The target is an HNH nuclease domain-containing protein from an unclassified Paenibacillus.

Target sequence: MKKSCKYCGRYHDVTVVCASKPPRKKLGNTAAERFRSTSAWKKKSIEIRTRDKGLCQWCLRIVPVRYSFDVEVHHIIKLEADITKALDNSNLITLCKEHHIQADAYEIPIKELQTIVKGMAV

Starting minibinder sequence: MSKKEKIYLEQLKRIKNSLKFIKKFIKEIRKYSGSEKEVEDLIEAFKKAMLNNIDLLEKEGGKKEAKKLRKEAEKVFKELEQ

A model of the two together, with the target as the first chain:
Amino acid sequence: MKKSCKYCGRYHDVTVVCASKPPRKKLGNTAAERFRSTSAWKKKSIEIRTRDKGLCQWCLRIVPVRYSFDVEVHHIIKLEADITKALDNSNLITLCKEHHIQADAYEIPIKELQTIVKGMAV
Amino acid sequence: MSKKEKIYLEQLKRIKNSLKFIKKFIKEIRKYSGSEKEVEDLIEAFKKAMLNNIDLLEKEGGKKEAKKLRKEAEKVFKELEQ
Repeated sequence: MKKSCKYCGRYHDVTVVCASKPPRKKLGNTAAERFRSTSAWKKKSIEIRTRDKGLCQWCLRIVPVRYSFDVEVHHIIKLEADITKALDNSNLITLCKEHHIQADAYEIPIKELQTIVKGMAV
Repeated sequence: MSKKEKIYLEQLKRIKNSLKFIKKFIKEIRKYSGSEKEVEDLIEAFKKAMLNNIDLLEKEGGKKEAKKLRKEAEKVFKELEQ
């Protein structure tokens, strides 16, 4: 049986362990934490927030529409799952803190976020 | 306190905090943007979004709070446009 994978958004067999499934979080300093302090990430974060007009992109799709400015940039495929997508514009979306938490918990599905970013194409 | 009142107060708090985040972001984008047009367009979009949030608050019965927030927002956006 195949279904949409909550970790990568691809359609694959439910018996297959997804390669994008994040590893168990370990205590202490991580590569993800070091990456977020780099100048490359800080510049990319500004680029993405400018693309997204400084607004949470999930709030814009709820009814009634909500405008939230308390935002940060979210990795759709988590850094821990695939560091090679860390600076890919298609893997980055601006979310408010509330929806960032929900996306981290997979309560907002990866496929939904990917669809939003794909719709932003120039 | 009722559920409706709690939701209203959370919305009020979020709107009040929005100006801080707007100011912070515009300062950041000015540091990195090569286009003053881009900054001006963002400020205009933020004005519209902020006023829509305040209009929704006013329709939920917050006329006094909405009036205060409009005055505060006007001051902030004038400062950002300088």

Every structure and every effect on binding described here is predicted by computation, not measured.

## Variant 1: I29V

The substitution I29V, in the binder's first helix, improves predicted binding. Ile29 rests against the target's Thr50, whereas valine, one carbon smaller, only grazes Thr50 and Ile46. The lighter contact does not by itself explain the gain, though a smaller side chain may let the two helices fit together more comfortably. This variant becomes the parent sequence, on which the next substitution is made.

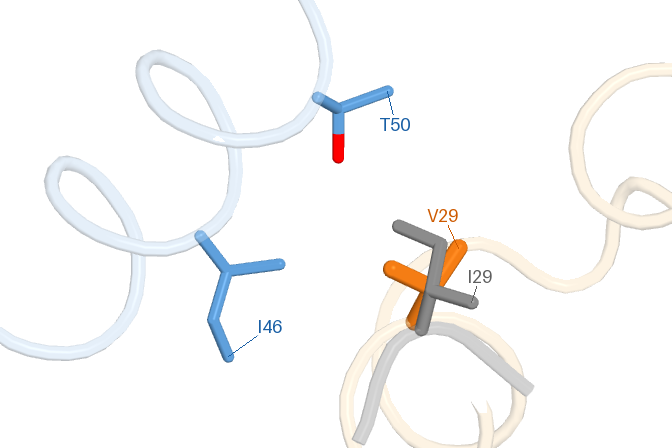
I29V beside target Ile46 and Thr50, with the old side chain in gray, the new one in orange and the target's residues in blue. Only one of the repeated predictions is pictured each time, with dashes for its possible hydrogen bonds; the text counts only contacts that most of the models share.

## Variant 2: F21Y

With F21Y, also in the first helix, predicted binding is essentially unchanged. Phe21 lies against the target's Phe69 and Asp70. Tyrosine keeps both contacts and adds a hydrogen bond to Asp70, which may only repay the cost of taking the polar groups out of water. The parent sequence keeps Phe21.

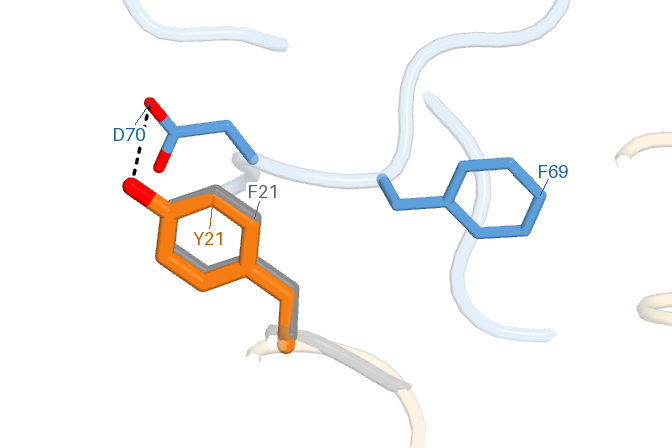
F21Y with target Phe69 and Asp70.

## Variant 3: N52H

N52H, in the second helix, is expected to help. Like the asparagine it replaces, His52 sits against the target's Tyr67, but it also forms a hydrogen bond to the backbone of target Val65. Elsewhere, binder Phe46 meets target Leu55, and target Arg66 gains a contact with binder Leu56 and a salt bridge with Glu60 while escaping the nearby positive charge of Arg14. A ring that can both pack and hydrogen-bond plausibly suits this loop. His52 is carried forward.

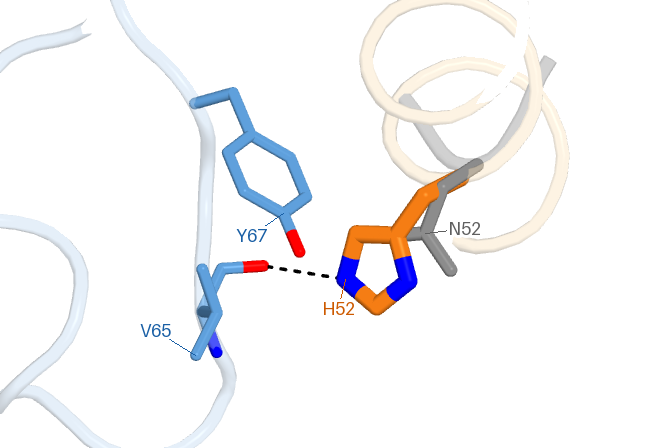
N52H with target Val65 and Tyr67.

## Variant 4: N53T

Predicted binding is weaker with N53T, one position along the second helix. Asn53 touches the target's Tyr67 and hydrogen-bonds to its backbone, while threonine only brushes Tyr67 and Phe69. The binder's His52 trades its bond to target Val65 for one to Tyr67, and Phe46 and Leu56 lose contact with target Leu55 and Arg66, respectively. Threonine is probably too short to reach the loop's backbone, and Asn53 stays.

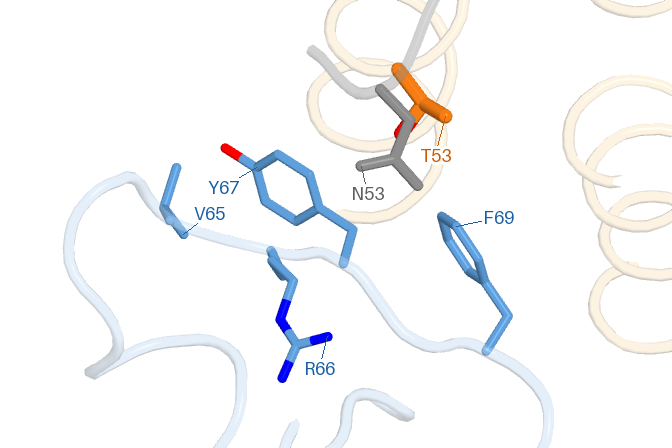
N53T near target Val65, Arg66, Tyr67 and Phe69.

## Variant 5: E28D

E28D, in the first helix, leaves predicted binding about the same. Glu28 contacts the target's Ile46 and forms a salt bridge with its Arg49. The shorter aspartate keeps the contact but not the bridge, and binder Met50 also parts from target Phe69. The bridge seems to contribute little, as is common where water competes for the charges. Glu28 is retained.

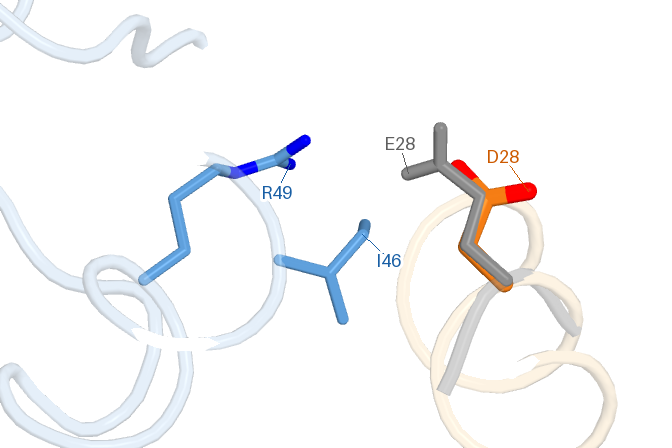
E28D with target Ile46 and Arg49.

## Variant 6: L42Y

L42Y, in the second helix, makes predicted binding much weaker. Leu42 leans on the target's Lys53. Tyrosine does too, and it also reaches target Thr50 and hydrogen-bonds to its backbone. Other contacts appear, including a bond from binder Ser18 to the backbone of target Phe69, but binder Phe21 loses Phe69, and Phe46 loses target Gly54 and Leu55. The larger ring may shift the binder at the expense of this aromatic packing. Leu42 stays.

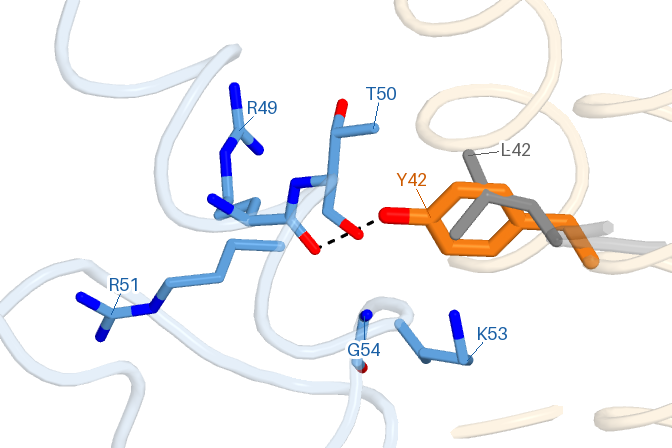
L42Y among target Arg49, Thr50, Arg51, Lys53 and Gly54.

## Variant 7: E60M

E60M, in the second helix, is expected neither to help nor to hurt. Methionine gives up Glu60's salt bridge with the target's Arg66 and finds no lasting partner of its own. Binder Tyr32 gains target Lys43, while a few other contacts lapse, among them the bond from binder His52 to target Val65. This salt bridge also appears dispensable, but the parent sequence keeps Glu60.

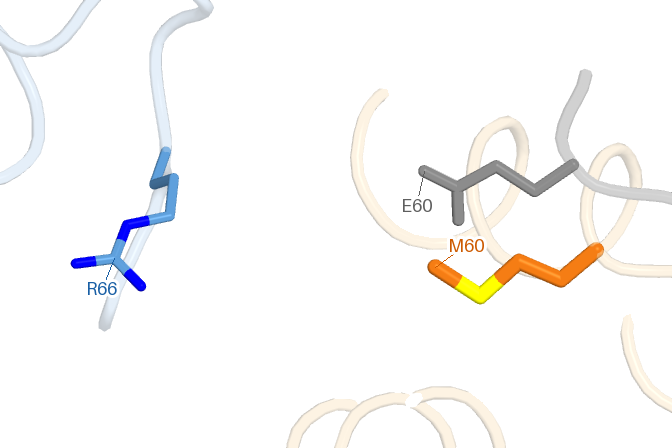
E60M with target Arg66.

## Variant 8: F25L, K48H and V76A

The combination of F25L, K48H and V76A, one in each helix, gives stronger predicted binding. Phe25 contacts the target's Arg49 and Gly54, and the smaller leucine keeps only Arg49. His48 just reaches target Tyr67, whereas Lys48 has no persistent contact, and position 76 engages the target neither before nor after.

Binder Tyr32 and Ala45 gain target Lys43 and Lys53, respectively, while Phe46 leaves target Gly54 and Leu55, and His52 loses its bond to target Val65. The binder may be settling differently, but no single substitution can be given the credit. All three enter the parent sequence.

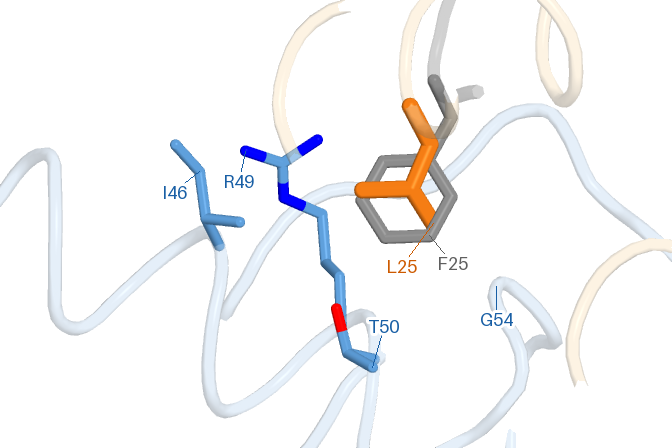
F25L with target Ile46, Arg49, Thr50 and Gly54.

## Variant 9: Y32P

Y32P, in the first helix, is expected to hurt badly. Tyr32 lies across the target's Lys43 and Ile46, and proline holds neither. Farther away, binder Phe21 and Ala45 lose target Phe69 and Lys53, respectively. Proline lacks the amide hydrogen needed for helical hydrogen bonding, so a distorted backbone could explain why the losses spread. Tyr32 is kept.

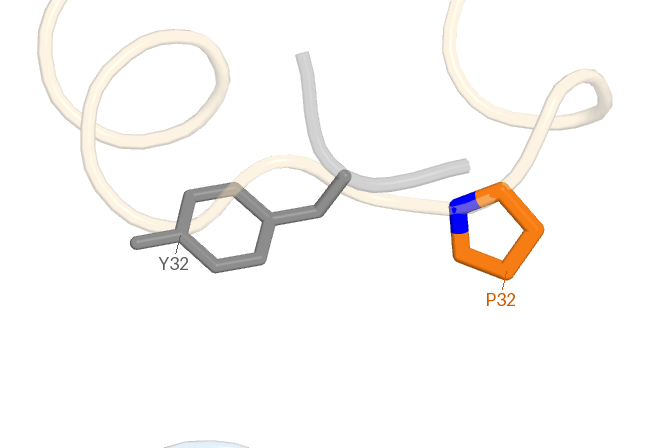
Y32P, with the old binder laid onto the new pose and no target residue near enough to draw.

## Variant 10: I22Q

Predicted binding holds about level with I22Q, in the first helix. Glutamine preserves Ile22's contact with the target's Phe69 and adds a hydrogen bond to the backbone of target Lys53. That bond may be offset by the cost of putting a polar group in a hydrophobic spot. Ile22 remains.

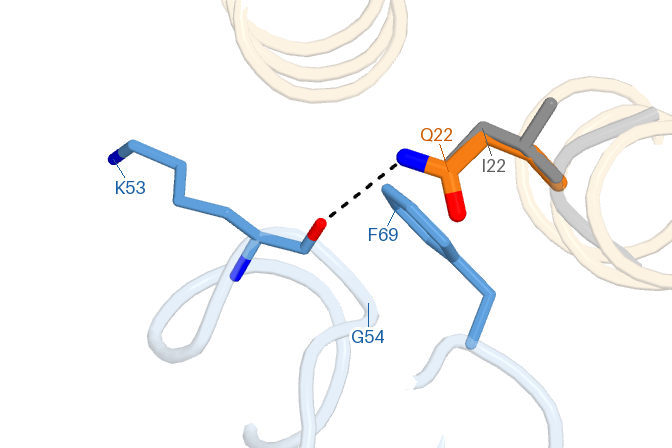
I22Q with target Lys53, Gly54 and Phe69.

## Variant 11: Y32N

Y32N is roughly equal to the parent sequence by the score. Asparagine still touches the target's Ile46 but no longer reaches Lys43. Since the ring can go at so little cost, the earlier result with proline more likely reflects an effect on the backbone. The substitution is not adopted.

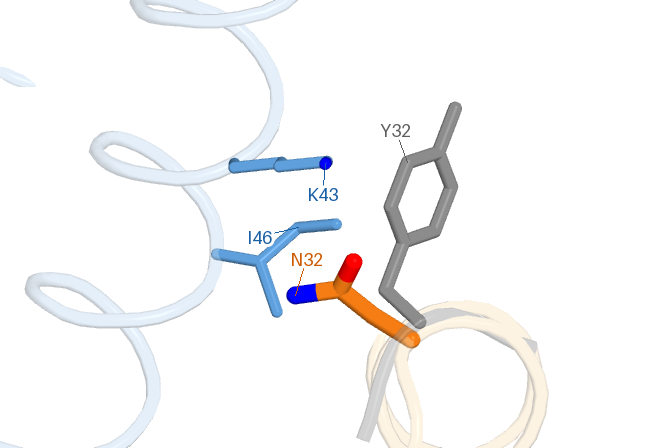
Y32N with target Lys43 and Ile46.

## Variant 12: S18I

S18I, in the first helix, sharply reduces predicted binding. Serine and isoleucine both touch the target's Phe69, but with isoleucine present, binder Phe21 and Ile22 lose their hold on that ring. The bulkier, branched side chain probably keeps Phe69 from nestling against them, so that adding hydrophobic surface ends up costing hydrophobic contact. Ser18 stays.

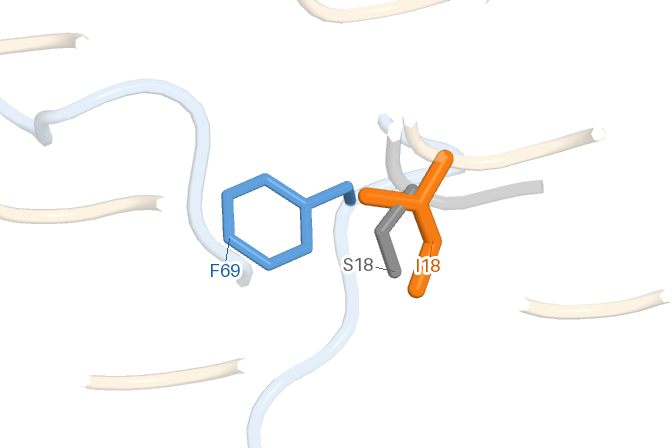
S18I with target Phe69.

## Variant 13: Y32V

Y32V makes no appreciable difference to predicted binding. Valine maintains both of tyrosine's contacts, with the target's Lys43 and Ile46. Aromatic, small polar and branched aliphatic side chains thus fare alike here, which suggests that the position is permissive as long as the helix is undisturbed. The parent sequence keeps Tyr32.

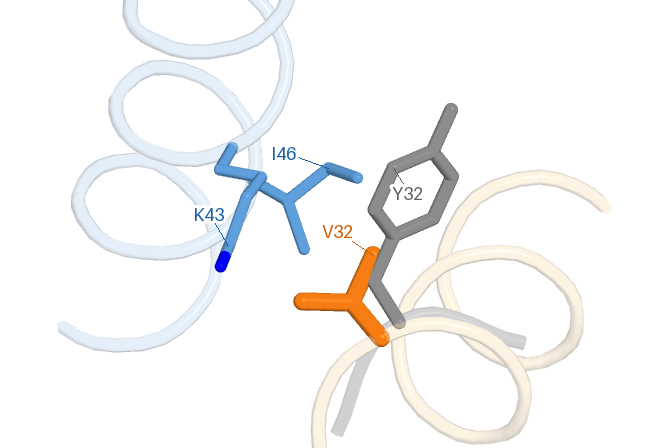
Y32V with target Lys43 and Ile46.

## Variant 14: S18T, L25M and A49L

A variant carrying S18T, L25M and A49L is far inferior by the score. In the parent sequence, Ser18 touches target Phe69, Leu25 touches target Arg49, and Ala49, in the second helix, touches target Tyr67 and Phe69. The variant cannot be placed reliably on the target, so its contacts offer no explanation. Crowding Phe69 from both positions 18 and 49 is one possibility, but the three effects cannot be separated. None of the substitutions is kept.

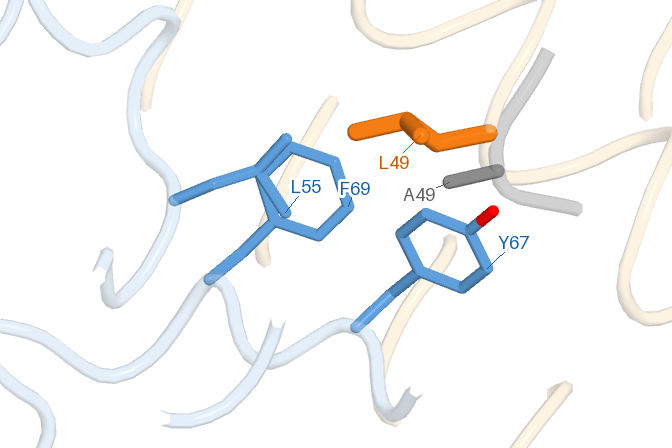
A49L near target Leu55, Tyr67 and Phe69, with the variant laid onto the earlier design's pose.

## Variant 15: A49I

With A49I, predicted binding is about unchanged. Alanine contacts the target's Tyr67 and Phe69, whereas isoleucine contacts Tyr67 and Leu55. Binder Gln11 and Ile15 now meet Tyr67 as His52 leaves it, and binder Leu42 gains target Thr50. The interface apparently absorbs the larger side chain by rearranging, so size at position 49 alone is unlikely to explain the previous result. Ala49 is retained.

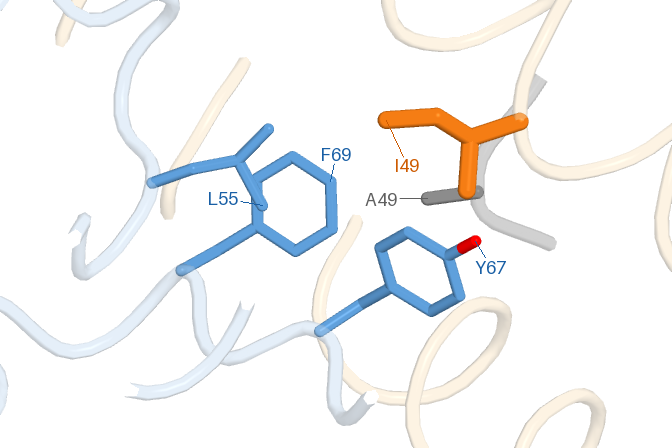
A49I with target Leu55, Tyr67 and Phe69.

## Variant 16: L25H

Predicted binding is much weaker with L25H, in the first helix. Histidine keeps leucine's contact with the target's Arg49 and adds a hydrogen bond to it. Binder Phe46 regains target Gly54, and His52 and Asn53 bond to the target backbone at Val65 and Tyr67, respectively. These gains do not explain the loss. Because the similarly sized phenylalanine is accommodated in earlier designs, the cost may lie in partly burying a polar ring. Leu25 stays.

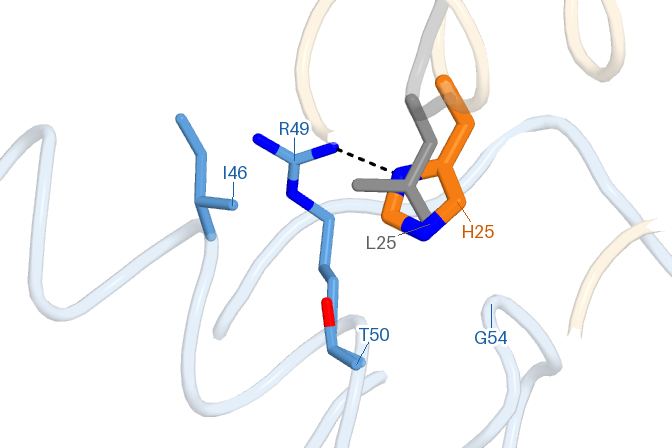
L25H with target Ile46, Arg49, Thr50 and Gly54.

## The final design and what the target favors

The best design is variant 8, which carries F25L, I29V, K48H, N52H and V76A. Its predicted binding is far stronger than that of the starting design, and its interface is modelled with confidence.

Final sequence: MSKKEKIYLEQLKRIKNSLKFIKKLIKEVRKYSGSEKEVEDLIEAFKHAMLHNIDLLEKEGGKKEAKKLRKEAEKAFKELEQ

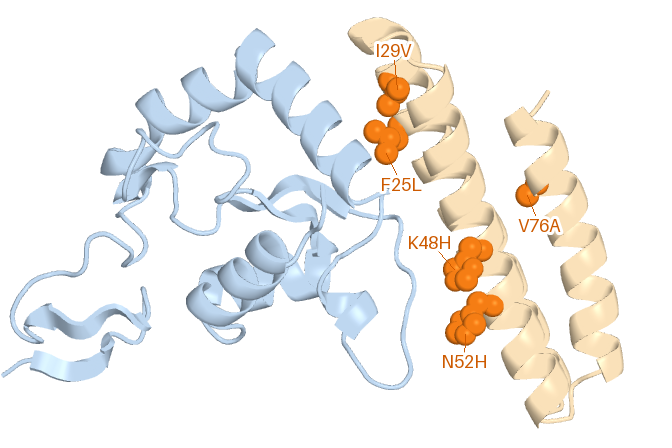
The final complex, with the target in pale blue, the binder in pale orange and the side chains that differ from the start as orange spheres.

The predictions favor a binder that cradles the target's Phe69 between two helices, using Ser18, Phe21 and Ile22 from the first and Phe46, Ala49 and Met50 from the second. This mostly hydrophobic cluster does best with a small residue at 18, while Tyr21, Gln22 or Ile49 is tolerated without benefit. Beside target Tyr67, histidine is favored over asparagine at 52, and asparagine over threonine at 53, although Asn53 is not among the final design's steady contacts.

Along the target's helix, the predictions favor a nonpolar binder residue at 25, against Arg49, and valine over isoleucine at 29. Binder Glu38 meets target Thr50, and Leu42 and Ala45 meet target Lys53, with leucine much preferred to tyrosine at 42. Position 32, facing target Lys43 and Ile46, accepts tyrosine, asparagine or valine.

The changes to avoid, by these predictions, are added bulk at 18 or 42, proline at 32 and histidine at 25. Extra hydrogen bonds do not reliably help, and the salt bridges from binder Glu28 and Glu60 can each be lost at little predicted cost. Preserving the close fit around the target's Phe69 appears to matter more.